Q: One phenylalanine, set on a strand among mostly polar and charged neighbours, gives this target site its character. The target is a DUF306 domain-containing protein from Alphaproteobacteria, and the binder is a nanobody.
Target sequence: MQATRGSIQFLGRLSGAGELACDGEPMGHATFEIDGFRARTGEVVGSGEIRMTPAELDRAFGRTNLTLTTDEGRVLAVRFSGKRHNASENAAHADITGDLPAAKHWRR
Starting nanobody: QVQLVESGGGLVQAGGTLKLSCAASGSIDDIYKMAWYRQAPGKQRELVASIYSDGYTLYADSVKGRFTISKDNAENTLYLRMNSLKPEDTAVYYCKAFTLLDKRSTSYWGQGTQVTVSS

Predicted structure:
């Protein structure tokens, strides 16, 4: 009964490695796991975790204009969000705001 | 905007069972995924299990077959049933909720509950 409102649809996950940069300045090597969703508006959005050394994350967290260039050549727009638990952690939460695969290309 | 409170931790003998709970409150309609993580001393937090709003679940290899993640949507409570506990399961267990609203994602952590498994 409660599925009558437009809910976000989980599409699957995207994982791998790449290089994080801010306005062209290298921030470091990263690995990632991203969940893909079809938003209520129909577009694909991403949310997940980015892993880097704690020092690299400290430099990158809170910065704007972050891009993650994956080893496969995809350039993703990244925005860190949420709260870091402590400075020794090697992972941070991010939303992914551009250039995600089309909905049909996601795998669970 | 989301608050998470874990409970159910404690001291248990190896081979024993515990059930952790995580009560969620606040802007809970935006939650698309909840998860249990754990952190042993000197280690990074690691994913234990996650459950998506559509019921899809994932488990770390180290806990498959022993742990079960579930949730009660009416009570807005996440559970982790832990069977066949081992000393290496000793850690602080954290609840995490993932929200997505208007194309923006974020996440929230609980404060954790201690699980200690003695031999």
């Amino acid at each position: 009964m409660q599925a009558t409102r437009g809910s976000i649809q989980f599409l699957g996950r995207l994982s791998g490695a790449g290089e994080l940069a801010c306005d062209g300045e290298p921030m470091g090597h990263a690995t990632f796991e991203i969940d893909g969703f079809r938003a209520r508006t129909g577009e694909v959005v991403g949310s997940g975790e980015i892993r880097m050394t704690p020092a690299e994350l400290d430099r990158a967290f809170g910065r704007t204009n972050l891009t993650l260039t994956t080893d496969e050549g995809r350039v993703l727009a990244v925005r860190f969000s949420g709260k870091r638990h402590n400075a020794s952690e090697n992972a941070a939460h991010a939303d992914i705001t551009g250039d995600l695969p089309a909905a049909k290309h996601w795998r669970r | 905007q989301v608050q998470l409170v874990e409970s159910g931790g404690g001291l248990v003998q190896a081979g024993g069972t515990l059930k952790l709970s995580c009560a969620a409150s606040g802007s809970i309609d935006d939650i698309y995924k909840m998860a249990w993580y754990r952190q042993a001393p000197g280690k990074q937090r690691e994913l234990v299990a996650s459950i998506y709003s559509d019921g899809y679940t994932l488990y770390a290899d180290s806990v498959k077959g022993r742990f079960t993640i579930s949730k009660d949507n009416a009570e807005n409570t996440l559970y982790l049933r832990m069977n066949s506990l081992k000393p290496e399961d000793t850690a602080v267990y954290y609840c995490k909720a993932f929200t997505l609203l208007d194309k923006r994602s974020t996440s929230y952590w609980g404060q954790g509950t201690q699980v200690t498994v003695s031999s």
What does the nanobody meet there?

A: That phenylalanine is the target's F37. In the starting model, the binder's Y32 (CDR1) and L100 (CDR3) rest against it. Around it lie target charges, D35, E43, E49 and R108, each paired with an opposite charge on the binder, and H93, which faces several CDR3 residues. The binder's framework reaches a target loop through Q44 and R45. Structures and outcomes alike are computed, not measured: each verdict on binding reflects how a structure prediction model scored the interface. Both chains are numbered sequentially, so binder numbers may differ from standard antibody schemes.

Q: Start in CDR3. What does the substitution F98→R do?

A: It ranks about level with the starting design, which remains the current lead. F98 lies against the target's H93. R98 keeps that contact and adds hydrogen bonds to S47 and H93, while Y32 loses its packing on D35 and S47. A plausible reading is that the new polar contacts only offset what is lost elsewhere.

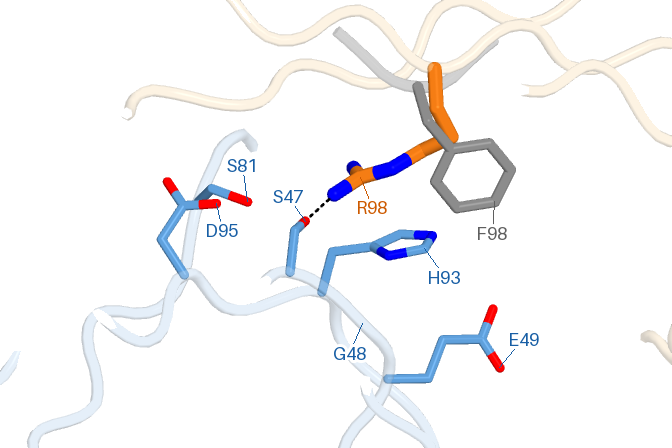
Close-up of F98→R, with the old side chain in gray, the new one in orange and target residues including S47, H93 and D95 in blue. Each close-up shows one of several predicted models, with close polar atoms joined by dashes; the discussion ignores those that don't recur across predictions.

Q: And Y52→P, in CDR2?

A: This mutant ranks far worse, so the current lead stays. Y52 packs against F10 and D35 of the target and hydrogen-bonds to D35. With P52, the model no longer places the residue with any confidence. Proline has neither an aromatic ring nor a hydroxyl, so it probably cannot replace either kind of contact.

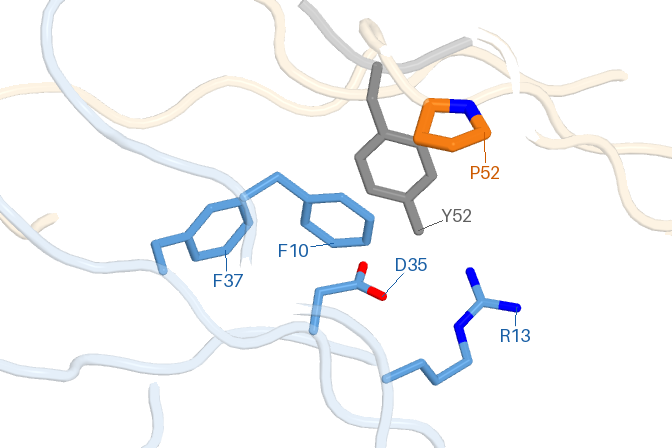
Close-up of Y52→P with the target's F10, R13, D35 and F37.

Q: Back to CDR3: how does S107→H fare?

A: No real change in rank, and the current lead is kept. S107 touches the target's H93; H107 does too, and adds a hydrogen bond to it. Elsewhere, Y32 loses its packing on D35 and S47, and R45 loses its salt bridge with E89. Those losses may cancel the local gain, though the contacts don't settle it.

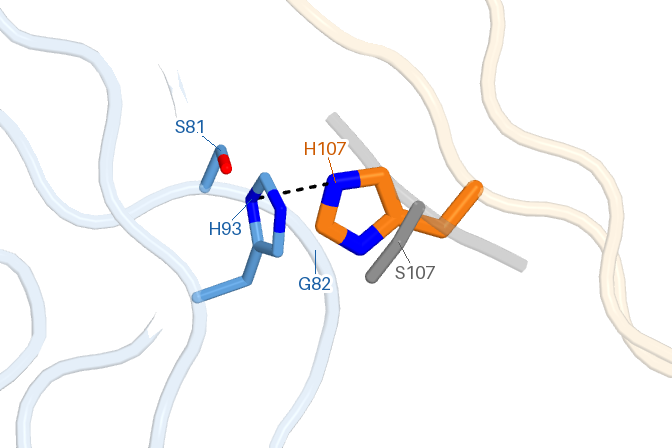
Close-up of S107→H with the target's S81, G82 and H93.

Q: Next door, what about T106→Y?

A: The mutant is predicted to bind about as well as the current lead, which stays in place. T106 uses its side chain to hydrogen-bond to the backbone of the target's G82. Y106 gives that up and packs against S81 instead. One modest contact seems to be traded for another, despite the much larger side chain.

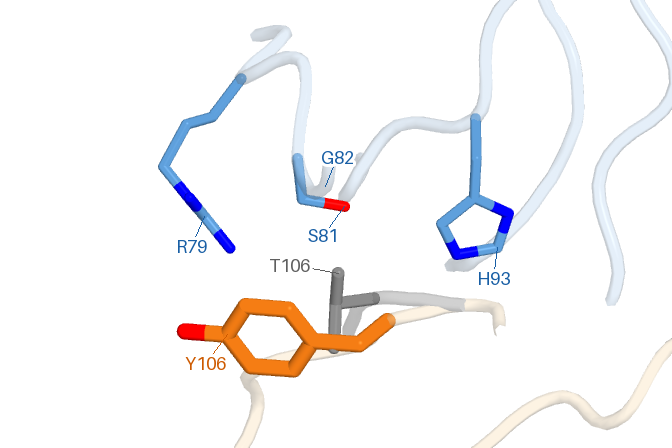
Close-up of T106→Y with the target's R79, S81, G82 and H93.

Q: In CDR2, L58→D puts an acid near the target's R13. Does it help?

A: It ranks worse and is not carried forward. L58 packs against R13, and D58 does form a salt bridge with that arginine. Yet Y32 loses its packing on S47, and T106 its hydrogen bond to G82. The new charge pair apparently doesn't make up for the greasy contact and the losses elsewhere.

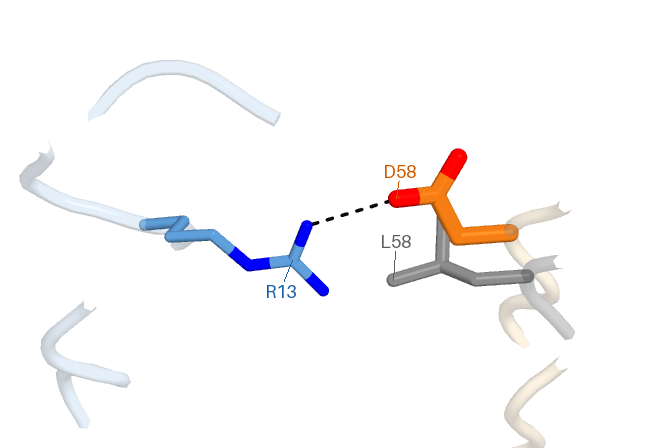
Close-up of L58→D with the target's R13.

Q: What happens with S105→L, in CDR3?

A: It is a poorer predicted binder, and the current lead stands. S105 is well connected: its side chain hydrogen-bonds to S47 and H93, its backbone to S81 and D95. L105 packs against S47 and D95 but keeps none of those hydrogen bonds. A new salt bridge between the binder's D30 and the target's R40 doesn't rescue the ranking. Leucine cannot hydrogen-bond through its side chain, which likely contributes.

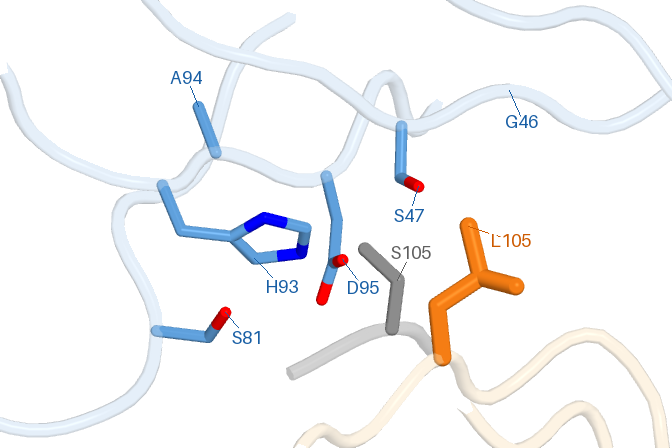
Close-up of S105→L with target residues including S47, S81, H93 and D95.

Q: Leucine again, at another CDR3 position: S107→L?

A: This one ranks better and becomes the current lead. L107 rests against H93, as S107 did, but with a larger, greasier side chain. S105 now hydrogen-bonds to S81 and no longer to S47, and Y32 loses its packing on D35 and S47. Since histidine at 107 brought no gain, a greasy side chain may suit this spot better than a polar one, even one that hydrogen-bonds.

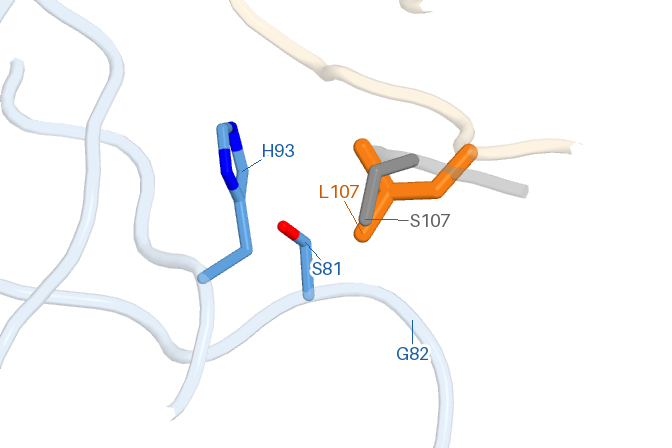
Close-up of S107→L with the target's S81, G82 and H93.

Q: With L107 in place, how does K103→H do, further back in CDR3?

A: Roughly a tie, so the current lead is unchanged. K103 packs against the target's E43 and V45 and forms a salt bridge with E43. H103 keeps the packing and replaces the salt bridge with a hydrogen bond to E43. The likely reason for the tie is that both side chains can satisfy the same acid.

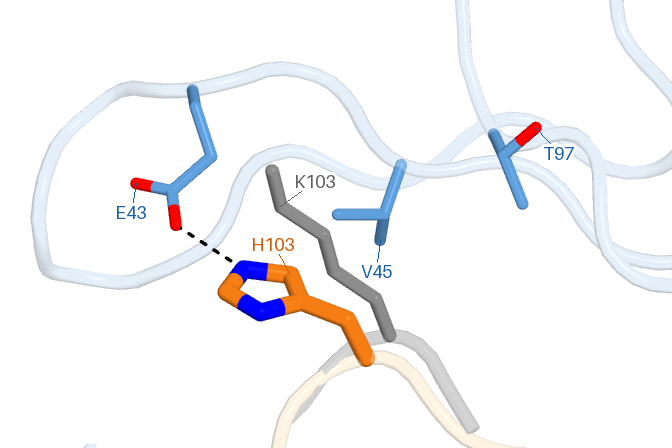
Close-up of K103→H with the target's E43, V45 and T97.

Q: Position 105 once more, this time S105→V?

A: The mutant ranks worse and is dropped. In the current lead, S105 hydrogen-bonds to S81 and D95 through its side chain, and to D95 through its backbone. V105 loses all of these and packs against S47 and H93. D30 again gains a salt bridge with R40, without lifting the rank. As with leucine, a small greasy side chain seems a poor exchange for the lost hydrogen bonds.

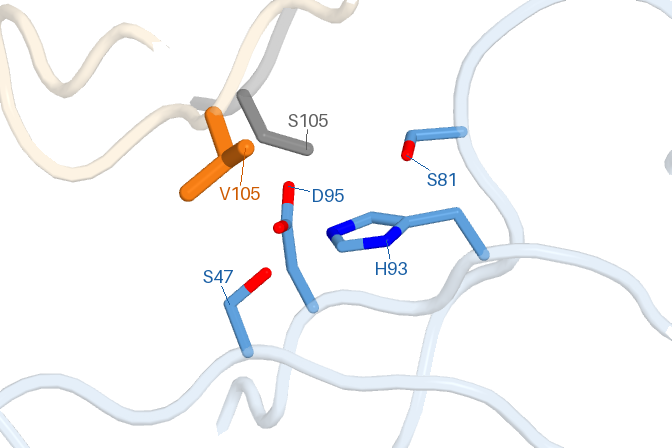
Close-up of S105→V with the target's S47, S81, H93 and D95.

Q: In CDR1, what does Y32→Q do?

A: It ranks better, and the mutant becomes the current lead, now carrying Q32 and L107. Y32 packs against F37 and hydrogen-bonds to S47. Q32 still lies against F37, adds contact with I8 and gives up the bond to S47. The binder's F98 also gains packing on F37 and S47. Glutamine is smaller than tyrosine, so it may leave F98 more room, but that is only an inference.

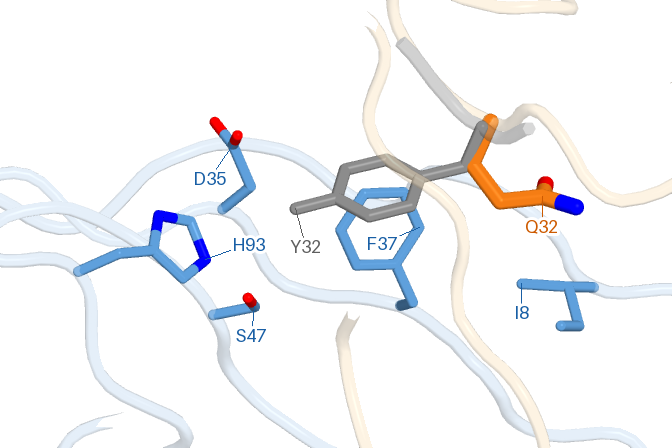
Close-up of Y32→Q with the target's I8, D35, F37, S47 and H93.

Q: CDR2 again: D54→W?

A: Far worse in the ranking, so it goes no further. D54 forms a salt bridge with the target's R108. W54 packs against F10 instead, and the neighbouring Y56 loses its own contact with R108. Tryptophan carries no charge to pair with the arginine, which probably explains much of the drop.

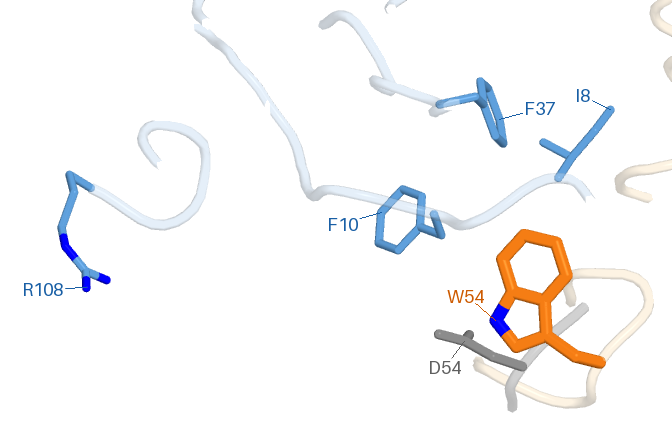
Close-up of D54→W with the target's I8, F10, F37 and R108.

Q: What if the positive charge in CDR3 is kept but its shape changes, with K103→R?

A: There is little to separate the two, and the current lead stays. R103 keeps both the salt bridge with E43 and the packing on V45. A backbone hydrogen bond from position 103 to R79 disappears, as does the one from S105 to S81, while L100 gains contact with V45. Keeping the charge pair is the simplest explanation for the similar rank.

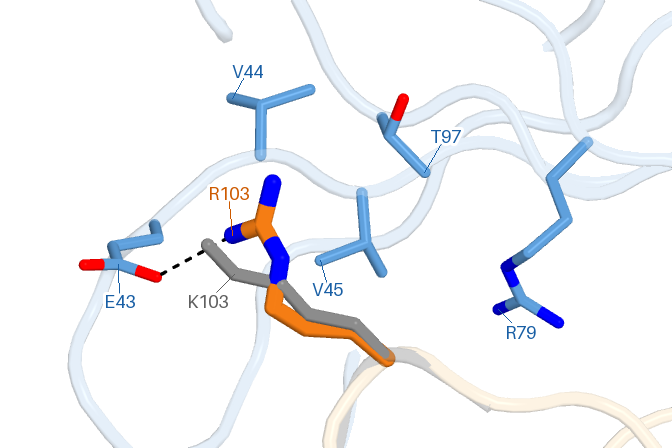
Close-up of K103→R with target residues including E43, V45 and R79.

Q: And the neighbouring R104→Q?

A: It is predicted to bind about equally well, so the current lead holds. R104 makes only slight contact with the target's R79 and D95, and Q104 makes none that lasts. S105 loses its hydrogen bond to S81 and its backbone bond to D95, yet the rank hardly moves. Removing a positive charge close to R79 may offset some of this, but the contacts don't explain the result fully.

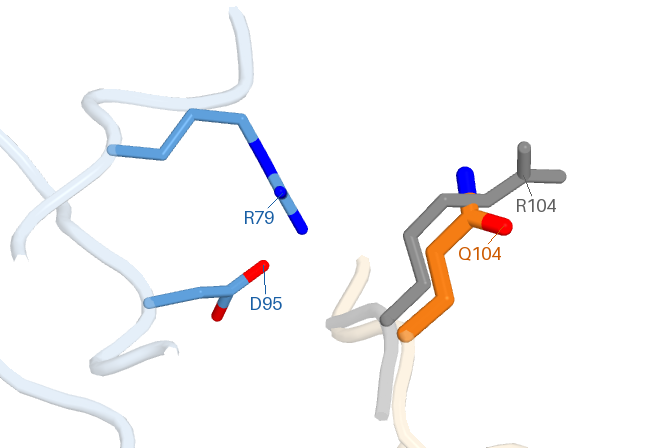
Close-up of R104→Q with the target's R79 and D95.

Q: Position 58 returns with L58→W. Any difference?

A: Not much: it ranks about the same and does not displace the current lead. L58 and W58 both pack against the target's R13. Unlike aspartate, tryptophan keeps a large uncharged surface here, which may be why the ranking holds. Extra size brings no visible benefit.

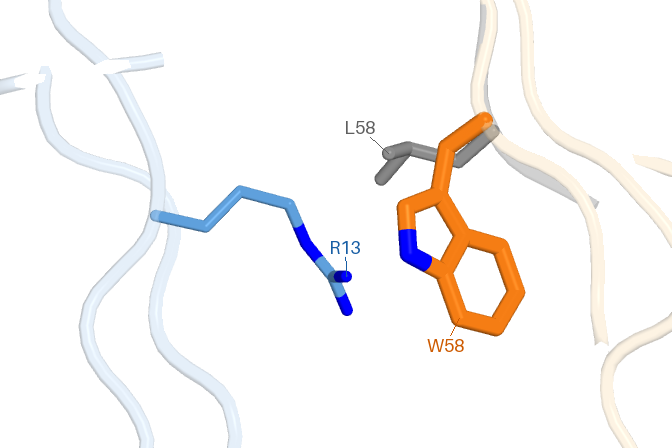
Close-up of L58→W with the target's R13.

Q: How about D54→E, which keeps the acid but lengthens it?

A: It matches the current lead without beating it, so nothing changes. E54 keeps the salt bridge with R108 and also reaches F10. Set beside the tryptophan substitution, this suggests that the negative charge matters more here than contact with F10.

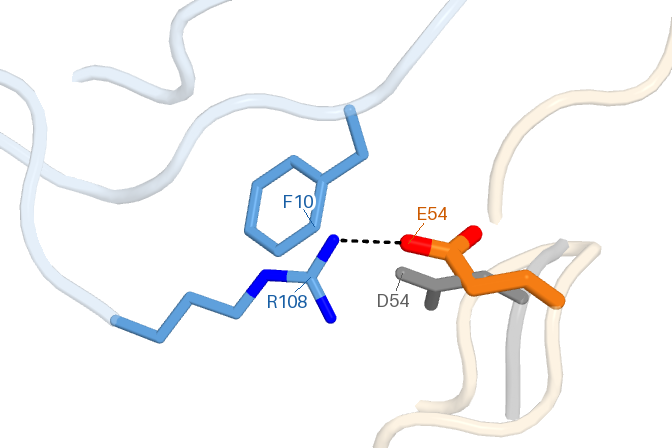
Close-up of D54→E with the target's F10 and R108.

Q: Position 105 has now been tried with leucine and valine. What of S105→F?

A: It ranks better and becomes the current lead. F105 gives up the side-chain hydrogen bonds to S81 and D95 but packs against F37, V45, G46, S47 and H93, and its backbone keeps the hydrogen bond to D95. Y52 gains a hydrogen bond to R13. There are costs: R45 loses its salt bridge with E89, K96 its salt bridge with E49, and F98 its packing on F37. A large aromatic side chain probably covers enough greasy surface to repay them, which leucine and valine did not manage in earlier leads.

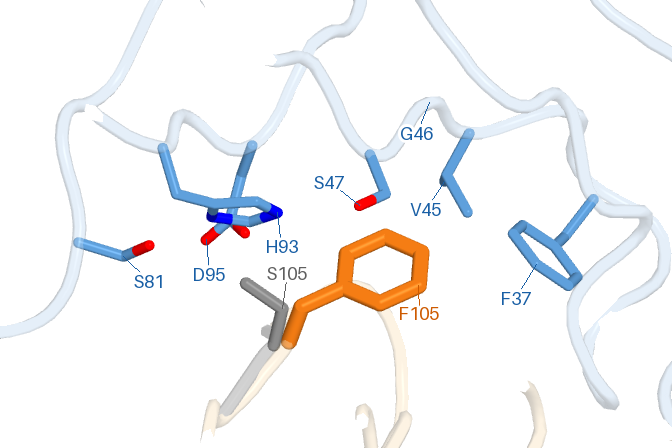
Close-up of S105→F with target residues including F37, V45, S47, H93 and D95.

Q: Which design stands at the end?

A: The best is the mutant combining Y32→Q + S105→F + S107→L. It ranks far better than the starting design, and its interface is modelled with confidence.
Final nanobody: QVQLVESGGGLVQAGGTLKLSCAASGSIDDIQKMAWYRQAPGKQRELVASIYSDGYTLYADSVKGRFTISKDNAENTLYLRMNSLKPEDTAVYYCKAFTLLDKRFTLYWGQGTQVTVSS

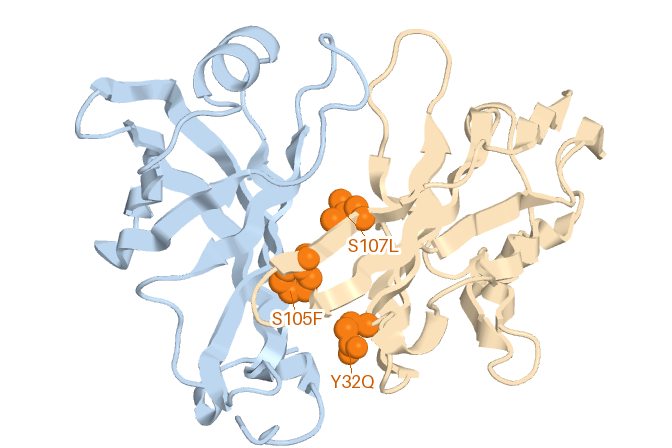
The whole final complex, with the target in pale blue, the binder in pale orange and the side chains that differ from the start as orange spheres.

Q: So what does this target want from a binder?

A: The predictions favor a greasy, partly aromatic CDR3 centre ringed by matched charges. At 105, a large aromatic that spreads over F37, V45 and H93 is favored; leucine and valine rank worse than serine, though they were tried in earlier leads. At 107, leucine against H93 is preferred, while histidine merely matches serine. At 32, glutamine ranks above tyrosine beside F37.

In CDR2, the predictions favor keeping an acid at 54 for R108, since aspartate and glutamate do equally well and tryptophan fails badly. They also favor tyrosine at 52, where proline is the only alternative tried and is far worse. Position 58 wants an uncharged, greasy side chain over R13: leucine or tryptophan, not aspartate.

Some positions are forgiving. At 103, lysine, arginine and histidine all reach E43 and rank alike. Positions 98, 104 and 106 each tolerate the one substitution tried. The framework contacts from Y37, Q44 and R45 were never varied, so their importance remains open.

The habits to avoid are giving up the charge partner of R108, swapping the CDR2 tyrosine for proline, and replacing hydrogen bonds at 105 with a side chain too small to repay them. A new salt bridge is no guarantee either: the one D58 makes with R13 comes with a worse rank.